The target is the Lpp-LpqN domain-containing protein.

Target sequence: MPTEEQLAYDLLRRTDYGRVATSMRALPFLAVARHVVVEGRILLRMHRGFGYHQACVGSVVAYGADNLSTETARDGQWTVQFVGMCETFTPTTRDLELFGPTPHYVDGDLFDPVYLRIDPQLAKVHTLTRAGDGASRALTPVGGPARCYSVSPSPP

Starting minibinder sequence: GKKYHFTKEEIEEMKKNQKQMMKEMFGEDADLFDFDFNFNFENLTPEQVSQVFILQFIMAAYFLYALRAKR

Co-folded model of the target and the binder:
Amino acid sequence: MPTEEQLAYDLLRRTDYGRVATSMRALPFLAVARHVVVEGRILLRMHRGFGYHQACVGSVVAYGADNLSTETARDGQWTVQFVGMCETFTPTTRDLELFGPTPHYVDGDLFDPVYLRIDPQLAKVHTLTRAGDGASRALTPVGGPARCYSVSPSPP
Amino acid sequence: GKKYHFTKEEIEEMKKNQKQMMKEMFGEDADLFDFDFNFNFENLTPEQVSQVFILQFIMAAYFLYALRAKR
């Protein structure tokens, strides 16, 4: 039976892109990132030219992914969110293989990768089920119901 | 270094305020998201503590707006 943390990582692995939330000069923003999951860490690839990585480095970030736009009714709708500290890192050759090829352009500019790592302390899964959602079995942990999950409490 | 530490009572109040803000903005849809979480705040600055709450809120709000836009 998977934990909520394990389910969150399993769902994140089903997607290639997510959004990092951070704050720049007290203004919140969301930036798109390519992600891979390695040994309980989230590795990100972003376009350096937008400069959003500067707000993430050395900061707490939230990272999220979802299937809300992919009308896959048979699987149900879900969101995952992770919170933790973010840093730059130098990817290994294996990390680069996992990321796969870069796009050539982003908004008409040459893509210039920058790599970040999130060490999550919080992982949350929400299953967005409403009356009549019959597709939840495919997204439910083995033996778990198709309900929104709460983080198991472990007070600090 | 003397880092300011929020007390447990202050953290719980922040959680309650976040729950209430979500309910005021999104009504019953806020119940799709669970804000009862555990996080180790012991070594965080006050700014970093605020980031935990604010960034989670922003992400949840994004998901709720995305869900409503499909309806």
């Amino acid at each position: 039976m998977p934990t909520e943390e394990q389910l969150a990582y399993d769902l994140l692995r089903r997607t290639d892109y997510g959004r990092v939330a951070t704050s720049m000069r007290a203004l919140p923003f969301l930036a798109v990132a390519r992600h891979v999951v390695v040994e309980g860490r989230i590795l990100l690839r972003m376009h350096r030219g937008f400069g959003y990585h500067q707000a993430c480095v050395g900061s707490v970030v939230a990272y999220g992914a979802d299937n809300l736009s992919t009308e896959t009714a048979r699987d149900g709708q879900w969101t995952v969110q992770f919170v933790g500290m973010c840093e730059t890192f130098t990817p290994t050759t294996r990390d680069l293989e996992l990321f796969g090829p870069t796009p050539h352009y982003v908004d008409g500019d040459l893509f210039d990768p920058v790599y970040l790592r999130i060490d999550p302390q919080l992982a949350k899964v929400h299953t967005l089920t409403r009356a009549g959602d019959g597709a939840s079995r495919a997204l439910t942990p083995v033996g778990g119901p198709a309900r929104c999950y709460s983080v198991s409490p472990s007070p600090p | 270094g003397k880092k300011y530490h929020f007390t447990k009572e202050e953290i719980e109040e922040m959680k309650k305020n976040q729950k209430q803000m979500m309910k005021e903005m999104f009504g019953e849809d806020a119940d799709l998201f669970d804000f009862d979480f555990n996080f180790n705040f012991e070594n965080l600055t006050p700014e970093q503590v605020s980031q935990v709450f604010i960034l989670q809120f922003i992400m949840a709000a994004y998901f709720l707006y995305a869900l409503r836009a499909k309806r």

All structures and binding outcomes here are computed predictions, with no affinity measurements behind them.

Swap in M25E/L55T/I58V and the binder is predicted to end up stronger than the starting design. In the binder's third helix, Thr55 keeps the leucine's contacts with target Ala21, Thr22 and Val61 and adds Ala62, while position 58 trades target Pro28 for Ala21. Position 25 stays off the interface. The pose shifts, and binder Gln51 gains hydrogen bonds to target Ser59 and the Ser23 backbone. Smaller side chains may let the helix sit closer to the strands, though no mutation is isolated. This becomes the working design.

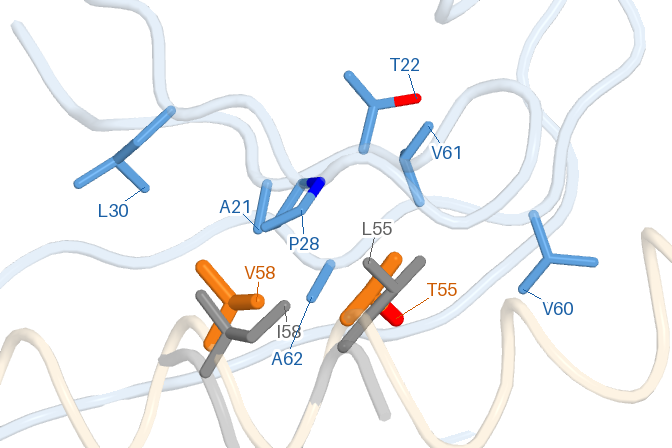
L55T and I58V near target Ala21, Thr22, Pro28 and Ala62, with old side chains gray, new ones orange and target residues blue. Each close-up shows one of several predicted models, with close polar atoms joined by dashes; some don't hold up in repeat predictions, and the text doesn't count them.

The binder bearing Q48I/V52E/A66I is predicted to fall far short of the working design. Ile48 still meets target Val60 but cannot make the glutamine's hydrogen bond to the Gly58 backbone. Glu52 only grazes target Val60 and Val83, a nonpolar patch that probably suits a charge poorly. Ile66 gains contact with target Leu68, but the pose moves and binder Phe37 and Phe39 both lose contacts.

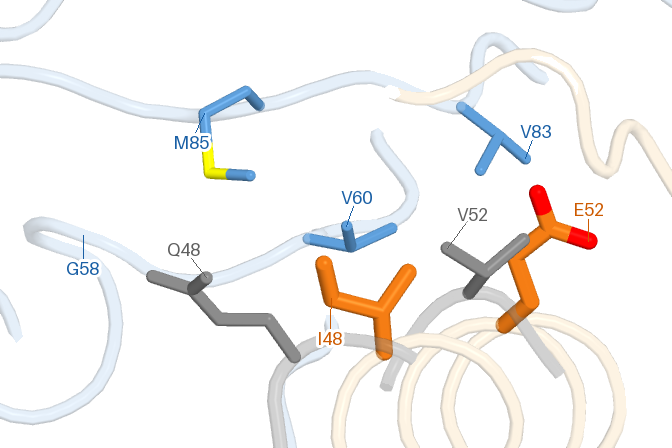
Q48I and V52E beside target Gly58, Val60 and Val83.

Binding is evaluated for F39L/F63A/K70E, which is predicted to hurt it badly. No reliable bound arrangement emerges, so only the old contacts offer clues. Binder Phe39, in a loop, covered target Val83, Gln121 and Leu122, and Phe63, in the third helix, lay across Gly64, Ala65, Asp66, Leu68 and Thr79. Removing both rings plausibly costs too much buried surface, although the charge reversal beside target Leu68 and Ser69 may contribute.

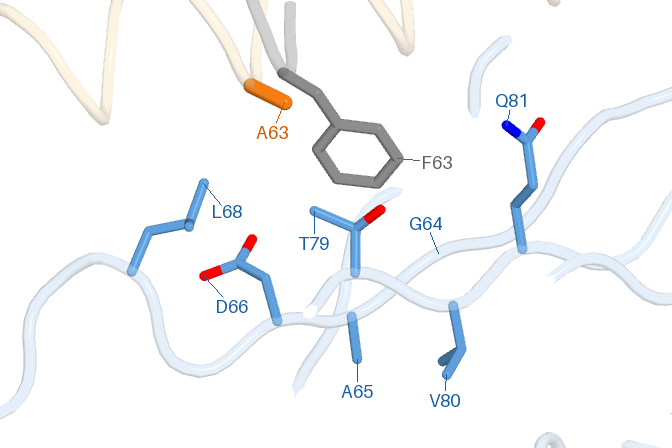
F63A near target Gly64, Ala65, Asp66 and Thr79.

Swap in A60T/K70S and the result is a stronger predicted binder. Binder Ala60 hardly reached target Gln81, whereas Thr60 hydrogen-bonds to it. Ser70 gives up the lysine's contacts with target Leu68 and Ser69 for a hydrogen bond to Gln77. The pose adjusts, bringing binder Met59 against target Arg19 and binder Phe63 against target Val80. Short hydroxyl side chains seem well matched to these glutamines, and both mutations join the working design.

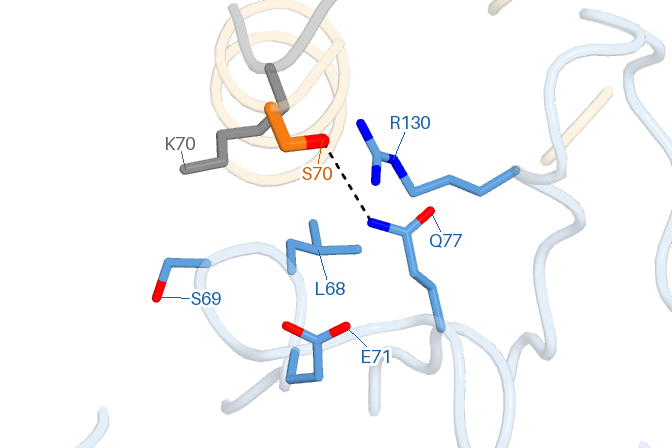
K70S among target Leu68, Ser69 and Gln77.

The binder bearing T55I/Q56Y/Y65L is predicted to perform about like the working design. Ile55 adds target Val60 to the threonine's contacts, and Tyr56 exchanges target Val83 for Gln81 and Leu122. Position 65 has no lasting contact in either form. Binder Asp34 swaps a backbone hydrogen bond to target Lys124 for a salt bridge, while binder Gln48 loses its hold on target Gly58 and Val60. Gains and losses may cancel, and the variant is set aside.

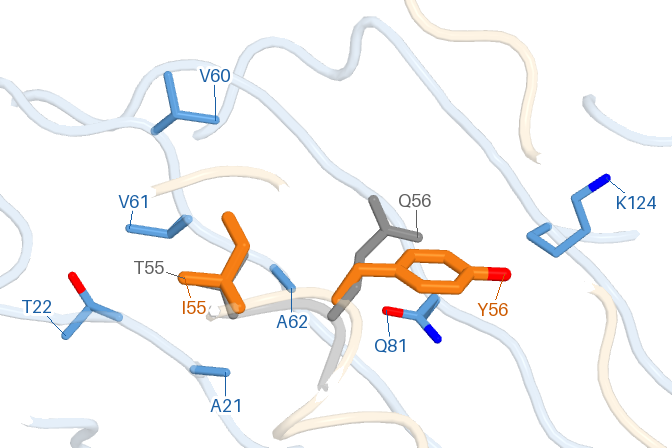
T55I and Q56Y with target Ala21, Val60, Val61 and Gln81.

Binding is evaluated for D34K/Q48L/F63T, and the prediction is a large loss. In the binder's loop, Lys34 loses the backbone hydrogen bonds to target Lys124 and His126, perhaps because it brings like charge near Lys124. Leu48 forfeits the bond to target Gly58. Thr63 retains only target Thr79 from the phenylalanine's broad footprint, and neighboring binder Tyr62 loses its hydrogen bond to target Arg19. Any of these could account for the drop.

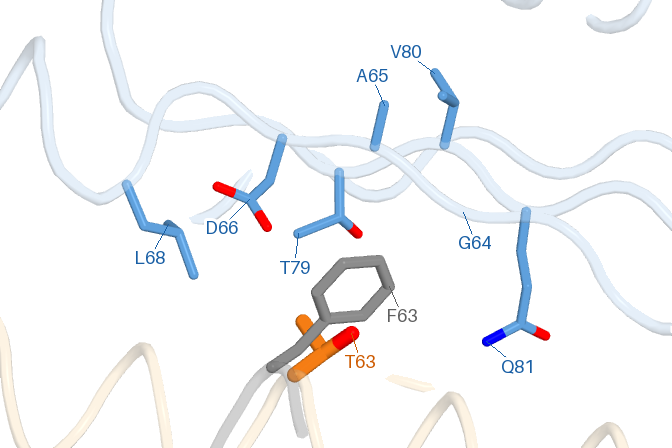
F63T over target Gly64, Ala65, Asp66 and Thr79.

Swap in V58I/T60A/S70K and predicted binding ends up weaker. All three restore starting residues. Ile58 meets target Ala21 and Pro28 just as the valine does, but Ala60 and Lys70 lose the hydrogen bonds to target Gln81 and Gln77. This supports the value of Thr60 and Ser70 as a pair, without separating them.

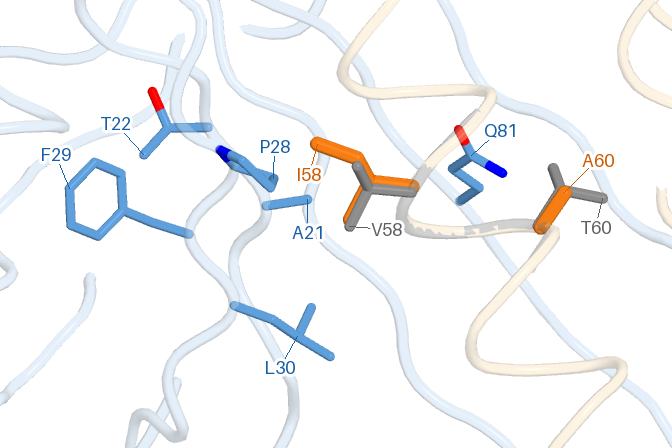
V58I and T60A near target Ala21, Pro28 and Gln81.

The binder bearing F33H/L44M/V58L underperforms the working design by a wide margin in the prediction. In the binder's loop, His33 keeps target His126 but loses Thr79, and Met44 only brushes target Val60, which the leucine rested against. Leu58 reaches further, to target Phe29 and Leu30, yet the pose shifts and binder Asp34 and Gln48 lose their hydrogen bonds. Extra reach at 58 may displace the helix, though the loop mutations could equally be responsible.

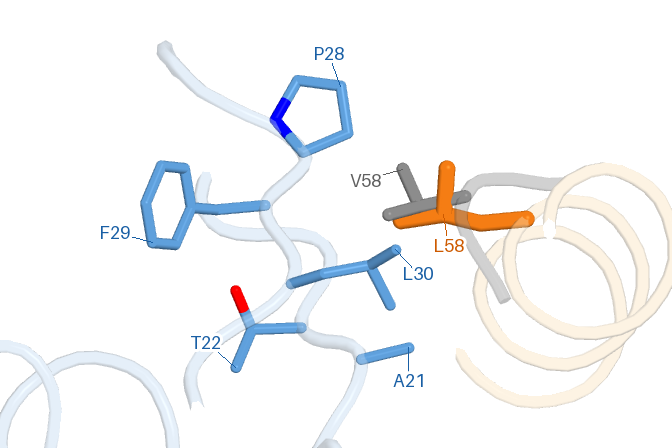
V58L against target Ala21, Pro28, Phe29 and Leu30.

Binding is evaluated for T55I/F63H, which is predicted to weaken it. Ile55 again adds target Val60, and binder Gln48 again loses its contacts. His63 keeps target Asp66 and Thr79 but leaves Gly64, Ala65, Val80 and Gln81. Since T55I already appeared in a neutral variant, the histidine is the likelier cause: its smaller, more polar ring covers less of the strands.

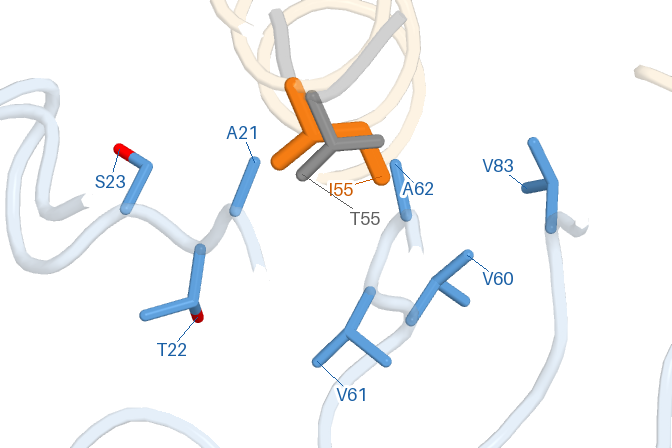
T55I beside target Ala21, Thr22, Val60 and Val61.

Swap in Q56Y/A66Q/L67Y and the binder is predicted to end up stronger. Tyr56 leaves target Val83 to lie against Gln81 and Leu122, while binder Val52 picks up Val83. Gln66 keeps the contact with target Leu68, and Tyr67 keeps Leu128 but releases Leu68. Binder Phe33 also reaches target Leu128, and binder Asp34 forms the salt bridge with target Lys124. The larger side chains may fill the interface better, but Q56Y was also in a neutral variant and cannot take sole credit. All three enter the working design.

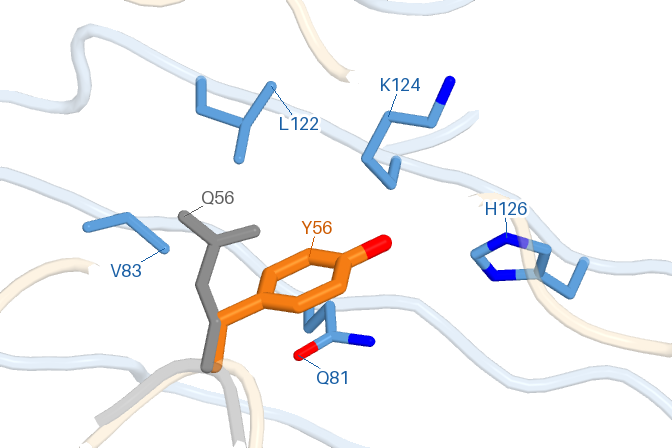
Q56Y near target Gln81, Val83 and Leu122.

The binder bearing Y56Q/R68L/S70K is expected to bind far more weakly than the working design. Gln56 returns to target Val83, abandoning Gln81 and Leu122, and Lys70 touches target Ser69 in place of bonding to Gln77. Binder position 68 stays clear of the target. Binder Leu32, Asp34 and Phe37 also lose contacts, which suggests that changes on the helix can loosen the neighboring loop.

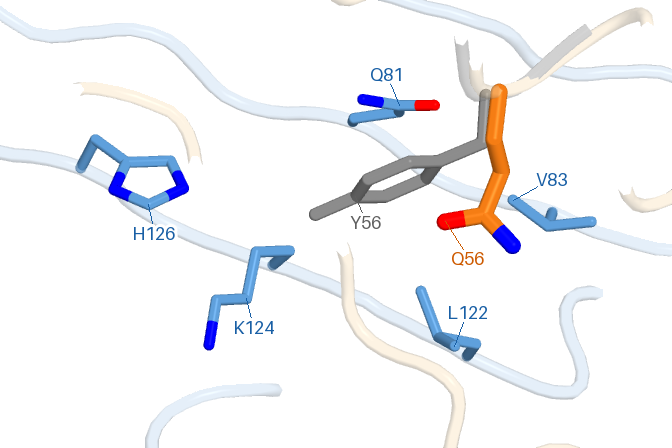
Y56Q near target Gln81, Val83 and Leu122.

Binding is evaluated for F39Q/R68K, which is predicted to hurt it greatly. Gln39 holds only target Gln121, losing the nonpolar Val83 and Leu122, and binder Asn40 loses its backbone hydrogen bond to that same Gln121. As R68K is conservative and makes no lasting target contact, the missing ring is the probable cause. Binder Phe39 appears to hold this stretch of loop against the target.

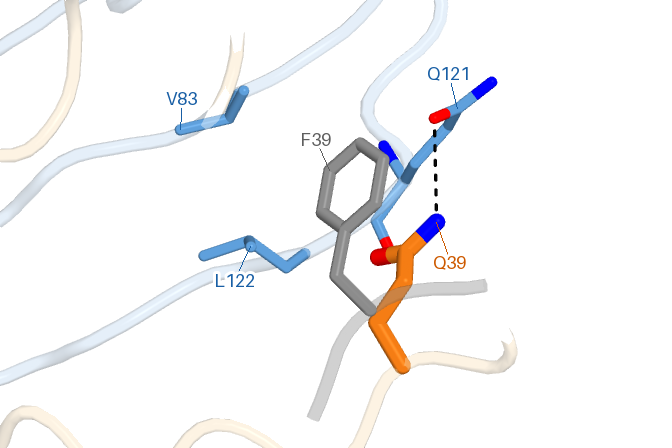
F39Q beside target Val83, Gln121 and Leu122.

Swap in E28G/L32I/M59E and predicted binding ends up weaker. Glu59 gains a salt bridge to target Arg19 and a hydrogen bond to Gln81, but loses the methionine's contacts with Leu30 and Tyr63. Those bonds may not repay the cost of burying a charge. In the binder's second helix, Ile32 gains a backbone hydrogen bond to target His126 as binder Asp34 loses its own. Gly28 is off the interface but could destabilize that helix.

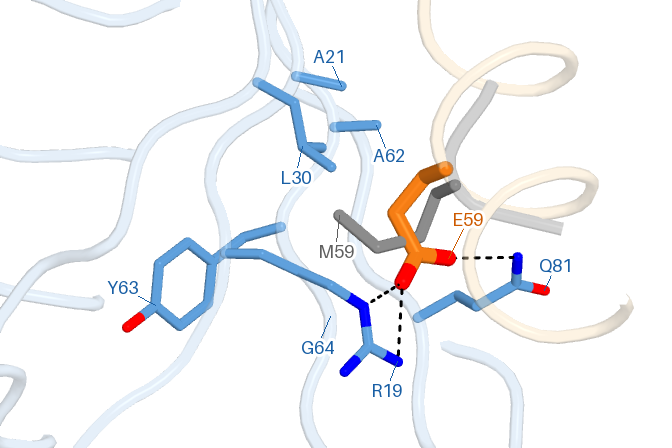
M59E among target Arg19, Leu30, Tyr63 and Gln81.

The binder bearing E25P/Y65R is predicted to perform much like the working design. Neither position holds a lasting target contact before or after, and the only addition is binder Tyr67 meeting target Arg130. Sitting outside the interface probably explains why such drastic substitutions are tolerated. Neither is carried forward.

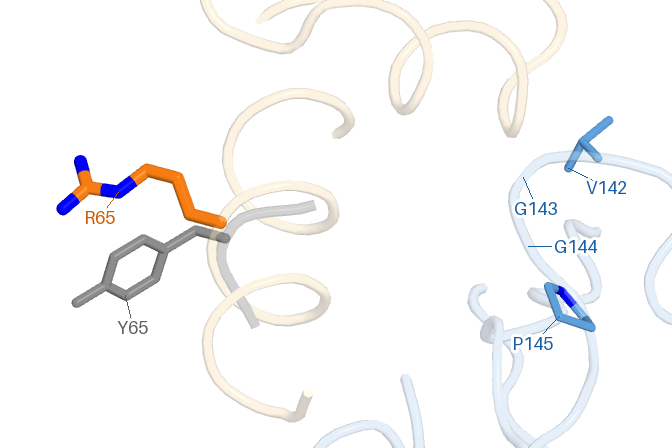
Y65R with target Val142, Gly143, Gly144 and Pro145.

Binding is evaluated for M59N/Y67T/S70R, and the predicted damage is severe. The modelling cannot place this binder with any certainty. The mutations replace Met59, which stretched from target Arg19 and Leu30 to Gln81, remove the ring that met target Leu128, and take away the hydroxyl bonded to target Gln77. A short, polar asparagine seems a poor substitute at the center of the interface, but the effects cannot be separated.

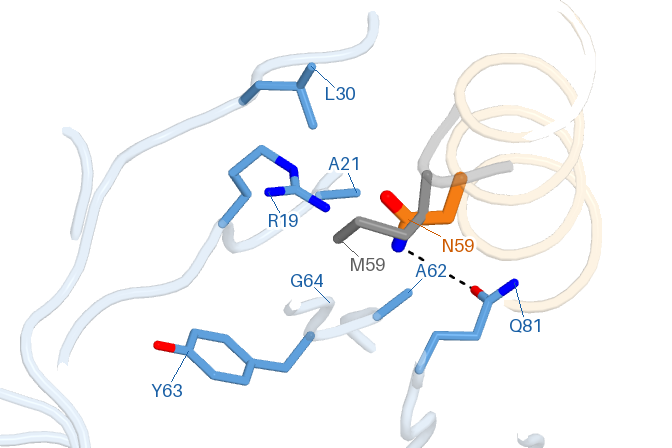
M59N near target Arg19, Leu30, Ala62 and Gln81.

Swap in F39I/Y65H/R68L and the outcome is a weaker predicted binder. Ile39 just skims target Gln121 and loses Val83 and Leu122, and binder Asn40 again loses its backbone hydrogen bond. His65 and Leu68 of the binder make no lasting target contact. Hydrophobicity alone seems insufficient at 39, where the ring's reach and flat shape probably matter.

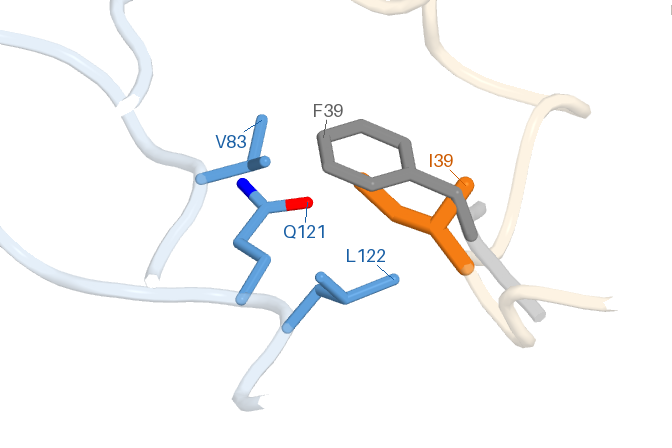
F39I beside target Val83, Gln121 and Leu122.

The binder bearing V52I/M59L/Y62F underperforms the working design in the prediction. Ile52 preserves the contacts with target Val60 and Val83. Branched Leu59 loses target Arg19, Leu30 and Gly64, while Phe62 stays against target Arg19 and Leu30 but lacks the hydroxyl that bonded to the arginine. The pose also shifts. Even these conservative exchanges seem to remove useful features, namely methionine's flexible length and tyrosine's hydrogen bond.

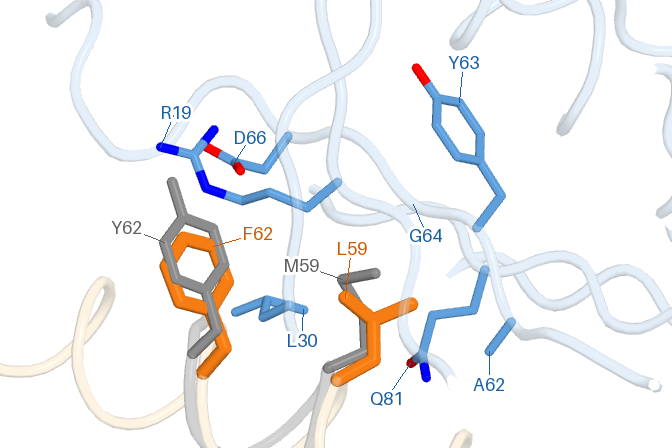
M59L and Y62F around target Arg19, Leu30 and Gly64.

Binding is evaluated for Y62L/F63N/S70L, which is predicted to reduce it. Leu62 still touches target Arg19 and Leu30 but cannot hydrogen-bond to the arginine. Asn63 supplies such a bond instead, yet keeps only target Thr79 from the old footprint. Leu70 trades the bond to target Gln77 for contact with Leu68 and Ser69. The new polar contact apparently cannot offset these combined losses.

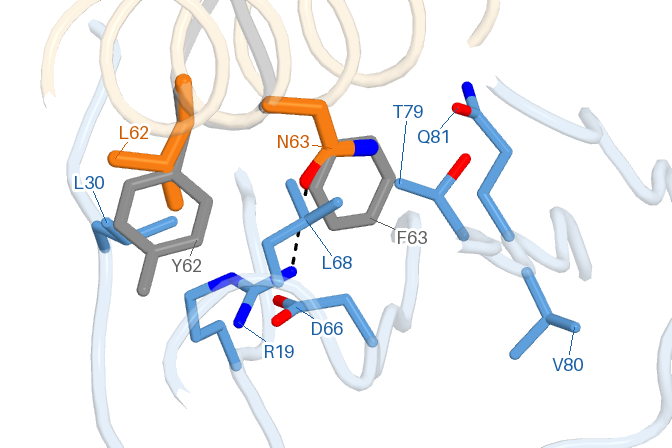
F63N and Y62L near target Arg19, Leu30 and Thr79.

Swap in T55V/Y56Q/Q66L and the binder is predicted to end up weaker. Val55 and Leu66 meet the same target residues as their predecessors. Gln56 again exchanges target Gln81 and Leu122 for Val83, while binder Val52 loses target Val83 and binder Phe63 loses target Gln81. Both variants with Y56Q fare worse, which points toward the tyrosine being useful here, although neither isolates it.

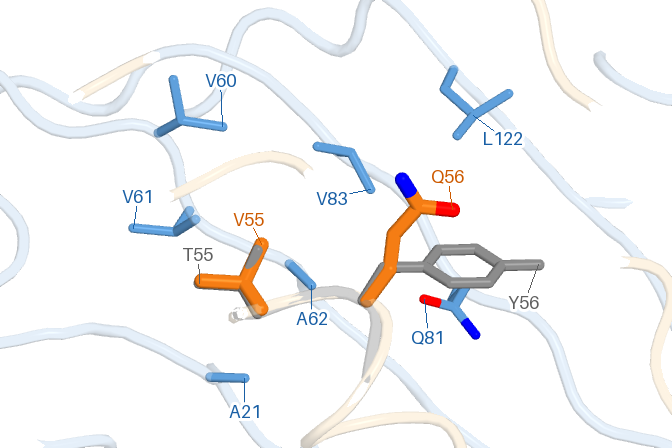
T55V and Y56Q with target Ala21, Val61, Gln81 and Leu122.

The best design overall carries M25E/L55T/Q56Y/I58V/A60T/A66Q/L67Y/K70S. It is predicted to bind far better than the start, and its interface is modelled with confidence.

Final sequence: GKKYHFTKEEIEEMKKNQKQMMKEEFGEDADLFDFDFNFNFENLTPEQVSQVFITYFVMTAYFLYQYRASR

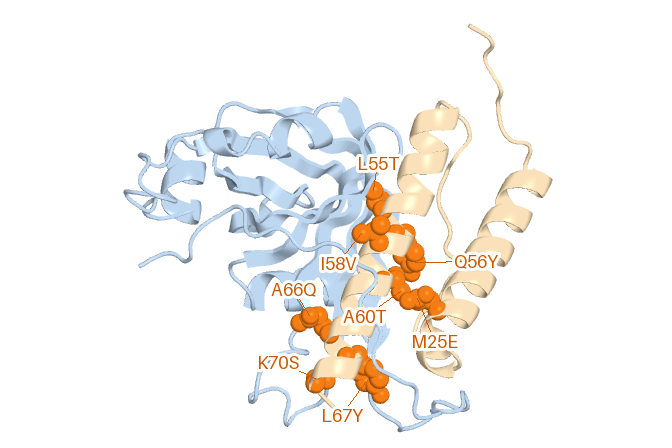
The whole final complex, with the target pale blue, the binder pale orange and the side chains that differ from the start as orange spheres.

The predictions favor a helix laid across this target's strands, with a loop bonded alongside. The best-supported binder positions are Phe39, over target Val83, Gln121 and Leu122, and Phe63, over the Gly64 to Asp66 and Thr79 to Gln81 stretches. Long, uncharged Met59 occupies the center, and Tyr62 offers target Arg19 both a ring and a hydroxyl. Every variant replacing one of these fares worse, though always alongside other mutations.

Around that core, the predictions favor compact side chains at binder positions 55 and 58, facing target Ala21, a nonpolar one at 52 by target Val60, and Tyr56 against target Gln81 and Leu122. Short hydroxyl residues at 60 and 70 suit target Gln81 and Gln77. In the binder's loop, Phe33, Asp34 and Asn40 are worth keeping for their contacts with target His126, Lys124 and Gln121, respectively. Binder positions 25 and 65 appear tolerant. The changes to avoid, on these predictions, are shrinking the aromatic anchors, placing charge at 52 or 59, and putting a long side chain back at 70.